Student: The target is the tr-type G domain of chloroplastic translation initiation factor IF-2 from Guillardia theta.

Target sequence: RRAPIVTILGHVDHGKTTLLDKIRQTQIAQKEAGGITQKIAAYKVNVQYKNENRNIVFLDTPGHEAFSNMRSRGINVTDIVILLVAADDGVKPQTIEAINAIKAAKLPIIVAINKIDKDQANIEKVQQELSKYELIPESWGGQTPMIPISASQGTNIDSLLELILLMADIENY

Starting antibody Fv, numbered sequentially along each chain: VH: QVQLVQSGAEVKKPGASVKVSCKAFGYYFKLYIIHWVRQAPGQGLEWVGWIEPLDGLTNYAQKFQGRVTMTRDTSISTAYMELSRLRSDDTAVYYCARGGRRAGALDIWGQGTMVTVSS VL: DIQMTQSPSSVSASVGDRVTIACRASESRGDRLNWYQQRPGKAPQLLIYAASKLQSGVPSRFSGSGSGTDFTLTINSLQPEDFATYYCQQLTLGYMTFGGGTKLEIK

Predicted complex (target, then binder):
Amino acid sequence: RRAPIVTILGHVDHGKTTLLDKIRQTQIAQKEAGGITQKIAAYKVNVQYKNENRNIVFLDTPGHEAFSNMRSRGINVTDIVILLVAADDGVKPQTIEAINAIKAAKLPIIVAINKIDKDQANIEKVQQELSKYELIPESWGGQTPMIPISASQGTNIDSLLELILLMADIENY
Amino acid sequence: QVQLVQSGAEVKKPGASVKVSCKAFGYYFKLYIIHWVRQAPGQGLEWVGWIEPLDGLTNYAQKFQGRVTMTRDTSISTAYMELSRLRSDDTAVYYCARGGRRAGALDIWGQGTMVTVSS
Amino acid sequence: DIQMTQSPSSVSASVGDRVTIACRASESRGDRLNWYQQRPGKAPQLLIYAASKLQSGVPSRFSGSGSGTDFTLTINSLQPEDFATYYCQQLTLGYMTFGGGTKLEIK
């Protein structure tokens, strides 16, 4: 059983950098040297899961460039995609680009609905917008796991990491 | 061993309330929806509602709106269903069940809690 | 709310028979339909999910088929332990509905 390789995609300013920084601050993390490619930074993160230590590898790269570079080389290294959508801003042009890229790659997806700490946050509205792109929440009978988080406050970051590992177990990497 | 363990049988009078508990074992309680389903004696299955344990979000069948409240305590991996203003036709076995990752399927069920409403 | 109609409401069959149970949804479900077995005095157990996929530990004599509005549960070579009530179930837009059930009696 190997560590799942995770890419985070989303619209600019929806919190990708903040999320990656928070994960590195709260988990034991090591930068991967030469493990994926020389052009793509990656971090191995150690997570306590079901009373054992598990690892997750996060790719630190612009979203569509990661898919484009990997596909042009005939290698798809991403196992799971986190689609990051801000609860106070909703689906934006780069969100749509990410959805299209994920669908083309036929990759498992988790939606992280970020910035739930903001007064203008509206999780249900984001879910309605995503459903137009066939990303339907599991609570509505769909196939897409969706999890509310706050990267800046660290809210539910541990649950996001646990969900990644749960998905990896279901997929049997 | 993944399981859901429910509180014991209850006998109530009409107009009272009942609160049934459902404790989860062997999986991450926060990451799975808990559904409540009831079955009157000799009858079929009737969905009552669900709760998402992570944030406490709920959804209830229209028949139960205004009478049911679902809550949870994630620190002890326990979900609760409270049904108020009980009537004799609320007599049923109440099940909790875990909503799995597979088409809204209920893959783990509690043993059921008999609630009897009689004068 | 989506209505789920099961037929027949009851069926009698012998050990070794092939039994077919139908479920019709009032609106298209794609493949999002699940089947449960409930033995007397027991909680229901998941048999089939996503119309045709067998839950872990369920004998291969059980199969599910269908899509859209019409779904079928088939039991090949009926065994004595299959005496139970069977329910179909769907979840759409956060609301769950069960069929009325089919009671299978062994002759």
């Amino acid at each position: 059983r190997r560590a799942p390789i995770v890419t985070i995609l989303g619209h600019v300013d929806h919190g990708k950098t903040t999320l990656l920084d928070k994960i590195r601050q709260t988990q034991i993390a090591q930068k991967e040297a030469g493990g994926i490619t020389q052009k793509i930074a990656a971090y191995k993160v150690n997570v306590q899961y079901k009373n054992e230590n598990r690892n997750i590898v996060f790719l630190d790269t612009p979203g569509h460039e990661a898919f484009s570079n990997m596909r042009s080389r005939g290698i798809n290294v991403t196992d799971i995609v986190i689609l990051l959508v801000a609860a106070d801003d909703g689906v934006k042009p780069q969100t749509i680009e990410a959805i299209n890229a994920i669908k083309a790659a036929k990759l498992p997806i988790i939606v992280a609905i970020n910035k739930i700490d903001k007064d203008q946050a509206n999780i249900e509205k984001v879910q309605q917008e995503l459903s137009k792109y066939e990303l339907i929440p599991e609570s509505w009978g769909g196939q897409t796991p969706m999890i509310p988080i706050s990267a800046s406050q660290g809210t539910n970051i541990d649950s996001l990491l646990e969900l990644i590992l749960l998905m990896a177990d279901i997929e049997n990497y | 061993q993944v399981q859901l363990v429910q509180s014991g049988a209850e006998v109530k009078k009409p107009g009272a309330s009942v609160k049934v508990s459902c404790k989860a074992f062997g999986y991450y309680f926060k990451l799975y929806i808990i559904h409540w389903v009831r079955q009157a004696p000799g009858q079929g299955l009737e969905w009552v509602g669900w709760i998402e344990p992570l944030d406490g979000l709920t959804n209830y069948a229209q028949k139960f709106q205004g009478r049911v409240t679902m809550t949870r305590d994630t620190s002890i991996s326990t979900a609760y269903m409270e049904l108020s203003r009980l009537r004799s036709d609320d007599t049923a076995v109440y099940y909790c069940a875990r909503g799995g990752r597979r088409a809204g399927a209920l893959d783990i069920w509690g043993q059921g809690t008999m609630v009897t409403v009689s004068s | 709310d989506i209505q789920m109609t099961q037929s027949p409401s009851s069926v009698s069959a012998s050990v070794g028979d092939r039994v077919t149970i139908a479920c019709r949804a009032s609106e298209s479900r794609g493949d999002r339909l699940n089947w449960y077995q409930q033995r007397p005095g027991k909680a229901p157990q998941l048999l089939i999910y996503a119309a045709s996929k067998l839950q872990s530990g369920v004998p291969s004599r059980f199969s599910g088929s269908g899509s859209g509005t019409d779904f079928t549960l088939t039991i090949n070579s009926l065994q004595p332990e299959d005496f139970a009530t069977y329910y179909c179930q769907q979840l759409t837009l956060g609301y769950m509905t069960f069929g009325g059930g089919t009671k299978l009696e062994i002759k």

Tutor: Every structure and outcome here comes from a computational prediction, and none is measured in an assay.

Student: The first step pairs VH Y32L with VH L54T. Should this variant bind worse than the starting design?

Tutor: Yes, it is predicted to bind far worse. In the starting design, VH Y32 in CDR-H1 rests against target L166, and VH L54 in CDR-H2 lies against target I147, P148 and N156. The variant has no reliable pose. Smaller side chains may cover these largely nonpolar patches less well, but neither mutation can be blamed alone. The start remains the parent sequence.

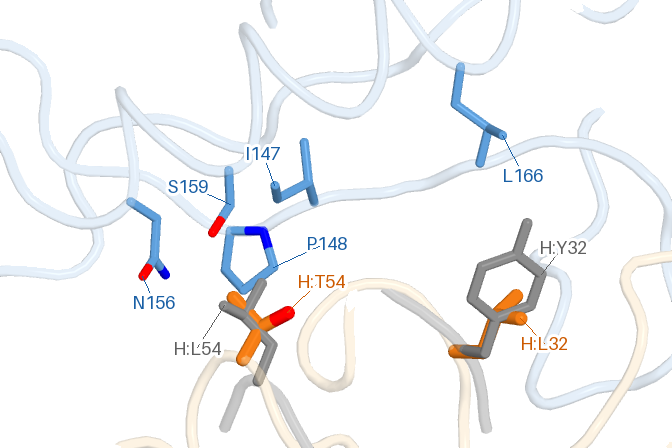
VH Y32L and L54T, with old side chains in gray, new ones in orange, and target I147, P148, N156, S159 and L166 in blue. In every panel, a dashed line is a polar contact in that particular model; the description keeps to bonds found in a majority of the models.

Student: How do VH R101G and VL L93I together alter the modelled interaction?

Tutor: It is greatly diminished in the prediction, so both are dropped. VH R101 in CDR-H3 forms a salt bridge with target E138 and touches target I170, while VL L93 in CDR-L3 shares a backbone hydrogen bond with target W140. The variant cannot be placed with confidence. Glycine cannot make the salt bridge, a plausible cost, though the two mutations are not separated.

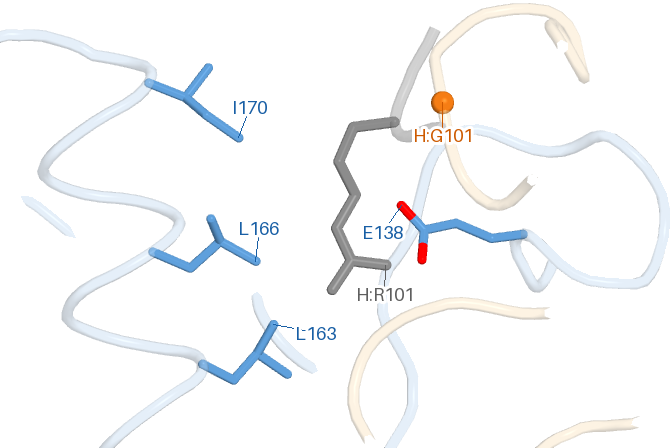
VH R101G with target E138, L163, L166 and I170.

Student: Is VL G94W expected to bind more tightly or more loosely than the parent sequence?

Tutor: Much more loosely, by prediction. VL G94 only grazes target S139 and W140, and with tryptophan no dependable complex emerges. There may be no room for the large ring, or CDR-L3 may need a backbone shape that glycine adopts easily.

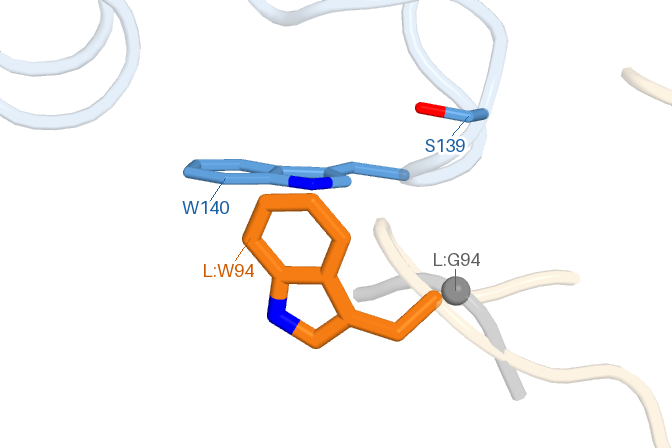
VL G94W with target S139 and W140.

Student: Is VH I33Q with VH L54D a predicted gain in affinity?

Tutor: No, computed affinity falls sharply. VH I33 sits against target S139, and VH L54 against target I147, P148 and N156. The new contacts are unknown because the pose is uncertain. Both mutations put polar groups in place of hydrocarbon, and burying those without partners is probably costly.

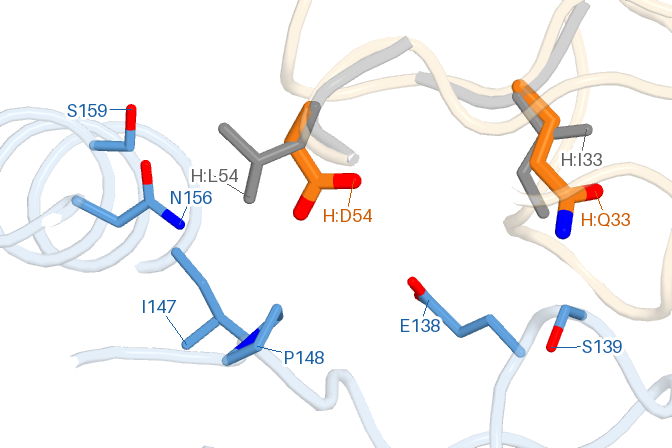
VH I33Q and L54D with target S139, I147, P148 and N156.

Student: Do VH D55L and VL L93R give better predicted affinity than the parent sequence?

Tutor: Yes, predicted affinity is better, and this becomes the parent sequence. VH D55 hardly reaches target P148, whereas leucine packs against target I116 and P148. VL R93 loses the backbone hydrogen bond to target W140 and only brushes that residue. Elsewhere, VH L54 gains contact with target S159, VH R101 with target L166, and VL L91 with target S139, while VH E52 loses its hydrogen bond to target S139. Replacing a charge beside a nonpolar patch is a reasonable explanation, but the gain belongs to the pair.

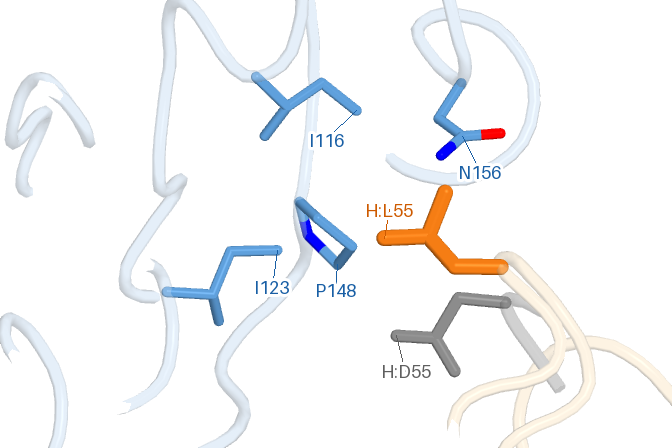
VH D55L with target I116, I123, P148 and N156.

Student: Should VL L91Y bind worse than this new parent sequence?

Tutor: Yes, it is expected to bind far worse. VL L91 fits against the target loop at S139, W140 and G141, and the tyrosine variant finds no convincing binding mode. A longer, rigid ring may not fit where leucine does, so leucine stays.

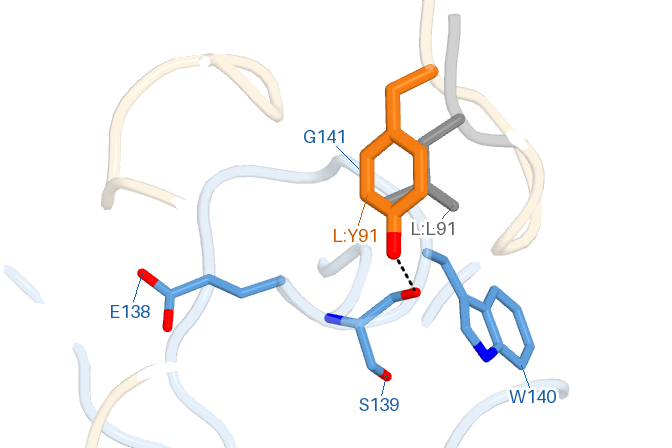
VL L91Y with target E138, S139, W140 and G141.

Student: What does VH G104L do to the computed interaction?

Tutor: It weakens the computed interaction severely. VH G104 in CDR-H3 just skims target G141, and the leucine variant has no trustworthy placement. A light contact need not mean spare room: a side chain here could crowd the target loop or reshape CDR-H3.

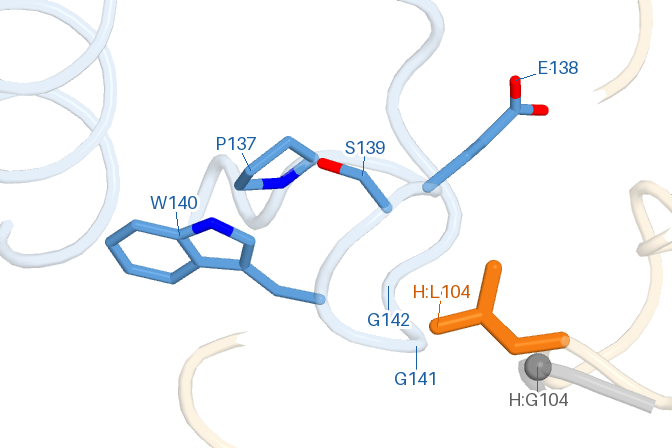
VH G104L with the target stretch from P137 to G142.

Student: Does the prediction have VH K30L binding more tightly or more loosely?

Tutor: More tightly, in the prediction, so it joins the parent sequence. VH K30 makes a salt bridge with target D158 and a hydrogen bond to target S159. Leucine gives up both and lies against E162 and L166 on a target helix. The pose shifts: VH L31 gains target I170, VH L54 gains target L163, and VH L55 gains target I147. VH Y28 leaves target Y49 and K50, losing its hydrogen bond to the K50 backbone. The added nonpolar packing seems to outweigh the lost polar bonds.

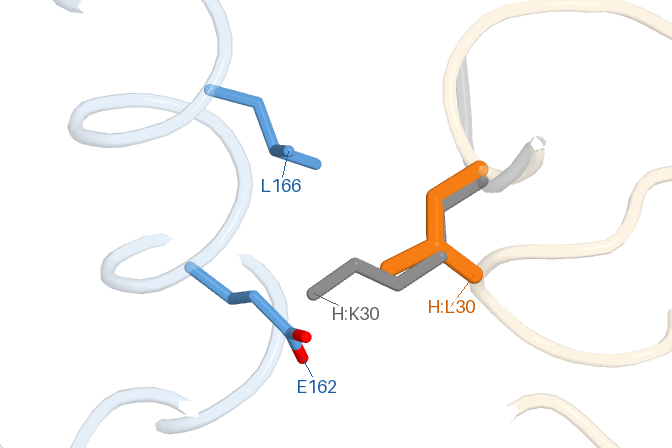
VH K30L with target E162 and L166.

Student: Is the step combining VH Y28R and VH L54E expected to raise affinity?

Tutor: No, expected affinity drops a long way, and neither is kept. In the parent sequence, VH Y28 now rests on target I170, and VH L54 on target S159, E162 and L163. The variant's pose is unresolved. Glutamate could be repelled by target E162, and arginine may suit target I170 poorly. Every polar replacement of VH L54 so far accompanies a large loss, though always alongside another mutation.

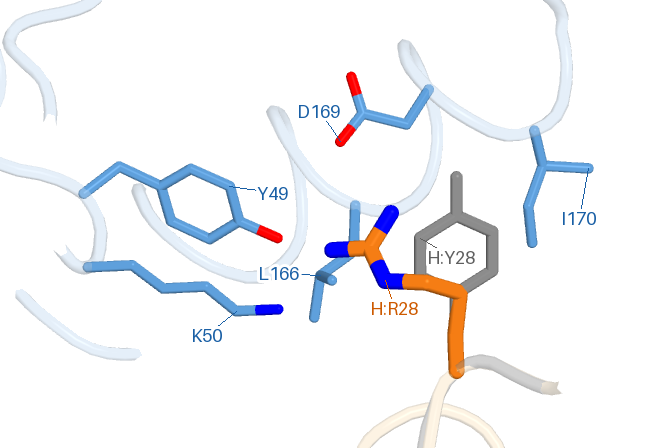
VH Y28R with target Y49, K50, L166, D169 and I170.

Student: Does VH L55I improve on the modelled affinity of the parent sequence?

Tutor: Yes, modelled affinity improves, and isoleucine is carried forward. Both side chains touch target I147, P148 and N156, so the contacts do not explain the gain. Branching nearer the backbone may simply fit this surface better.

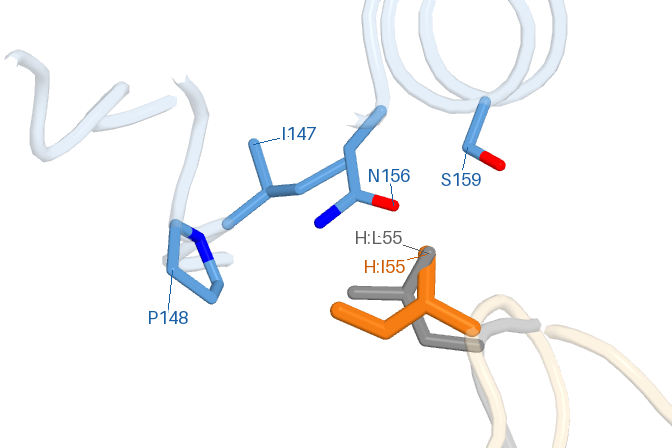
VH L55I with target I147, P148, N156 and S159.

Student: Should a variant with VH I33R and VH G104T bind worse than the parent sequence?

Tutor: Yes, far worse according to the prediction. VH I33 contacts target S139, and VH G104 lies at the edge of target G141. With both enlarged, no clear docking arrangement appears. Crowding near that target loop is possible, as is a cost for putting a polar group at VH position 33, but this step cannot distinguish them.

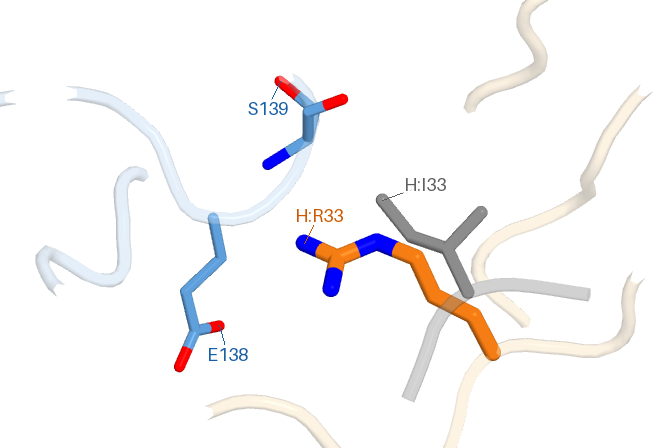
VH I33R with target E138 and S139.

Student: How does the predicted interaction respond to VH R101V with VL G94F?

Tutor: It is predicted to be much weaker. VH R101 lies along target E138 and Q143 and pairs its charge with E138, while VL G94 lightly meets target S139 and W140. The variant's geometry is too uncertain to read. Valine cannot supply the charge, and phenylalanine may cause the same trouble as tryptophan at VL position 94. Either could contribute.

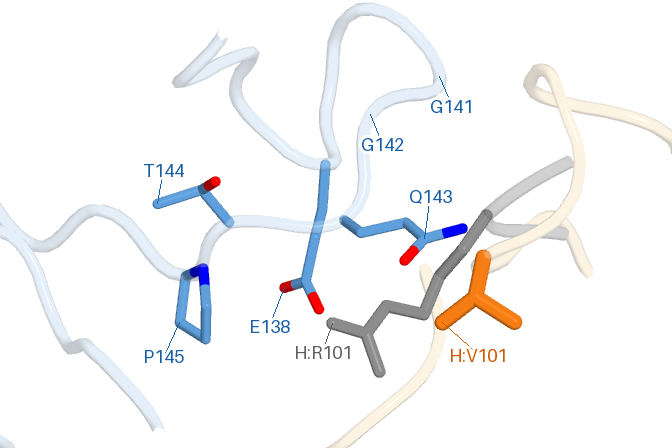
VH R101V with target E138, G141, G142 and Q143.

Student: Would VH R102F be modelled as a tighter or a looser binder?

Tutor: It is modelled as looser, so arginine stays. VH R102 makes only glancing contact with target G141, and phenylalanine does little more, grazing target G141 and Q143. Meanwhile, neighbouring VH R101 loses its packing against target Q143, which suggests an indirect cost.

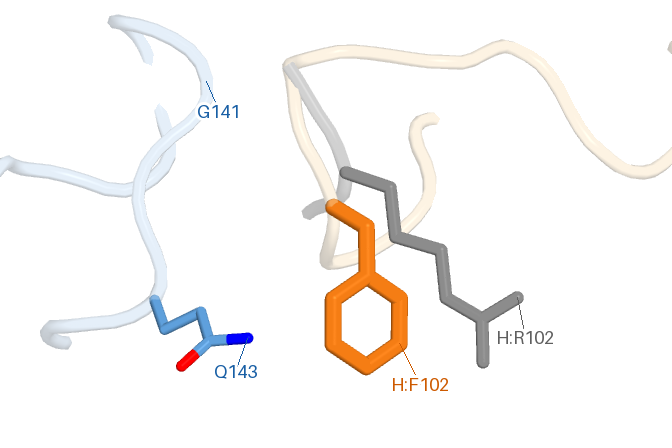
VH R102F with target G141 and Q143.

Student: Is VL R93G a gain-of-affinity mutation in the predictions?

Tutor: No, it reduces predicted affinity. In the current parent sequence, VL R93 packs against target W140, which glycine scarcely reaches. Arginine's long side chain probably helps cover the ring. That supports keeping it over glycine, without showing that it beats the original leucine.

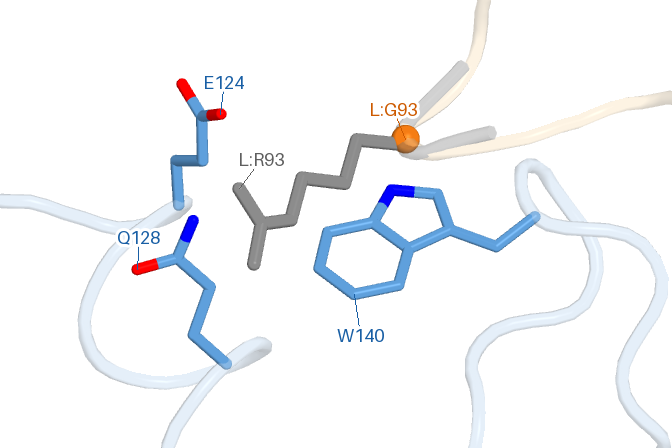
VL R93G with target E124, Q128 and W140.

Student: Does VL L91M give better computed affinity than the parent sequence?

Tutor: No, computed affinity is poorer. VL L91 now sits against target W140, and methionine touches both target S139 and W140, so the contacts do not account for the loss. Leucine's compact, branched shape may suit the site better than either flexible methionine or bulky tyrosine.

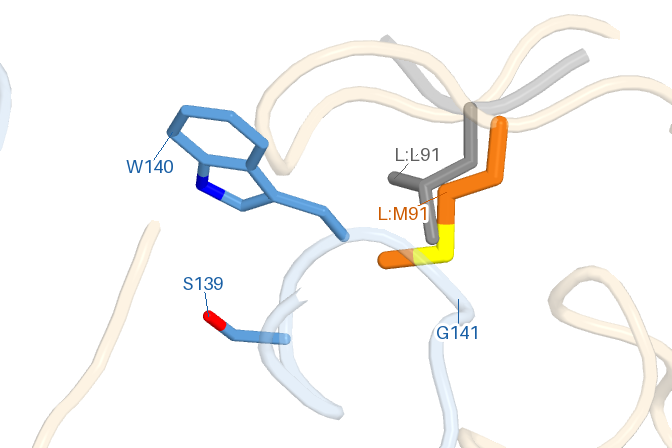
VL L91M with target S139, W140 and G141.

Student: Which design ranks best overall?

Tutor: The one with VH K30L, VH D55I and VL L93R relative to the start. It is predicted to bind far better than the starting design, and its interface is modelled with confidence.

Its sequence is: VH: QVQLVQSGAEVKKPGASVKVSCKAFGYYFLLYIIHWVRQAPGQGLEWVGWIEPLIGLTNYAQKFQGRVTMTRDTSISTAYMELSRLRSDDTAVYYCARGGRRAGALDIWGQGTMVTVSS VL: DIQMTQSPSSVSASVGDRVTIACRASESRGDRLNWYQQRPGKAPQLLIYAASKLQSGVPSRFSGSGSGTDFTLTINSLQPEDFATYYCQQLTRGYMTFGGGTKLEIK

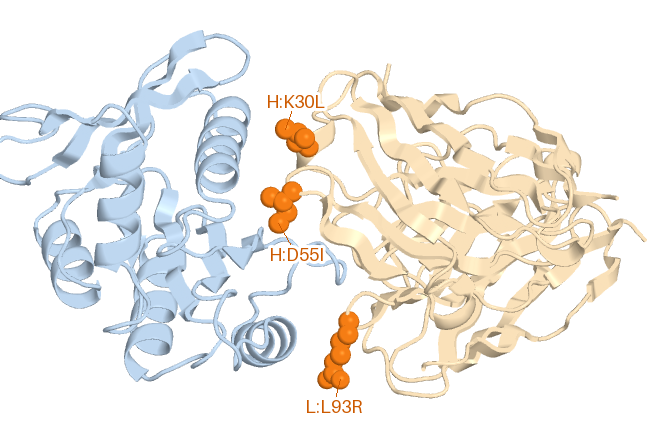
The whole final complex, with the target in pale blue, the binder in pale orange, and side chains that differ from the start as orange spheres.

Student: What does this target want from a binder?

Tutor: The predictions favor nonpolar packing along the target helix: VH L30 against E162 and L166, VH L31 against L166 and I170, VH Y28 against I170, and VH L54 against S159 and L163. On the nearby target strand, they favor isoleucine at VH position 55 against I147 and P148, with VH L57 also covering P148.

At the target loop from E138 to Q143, they favor a positive charge and a close fit. VH R101 forms the salt bridge with target E138, VH I33 and W50 meet target S139, VL L91 and R93 cover target W140, and VH A103 shares a backbone hydrogen bond with target G141.

They disfavor bulk in place of VL G94 or VH G104, tyrosine or methionine at VL position 91, and phenylalanine at VH position 102. Polar replacements for VH I33 or L54 and removal of VH R101 also look best avoided, although that evidence comes only from paired mutations.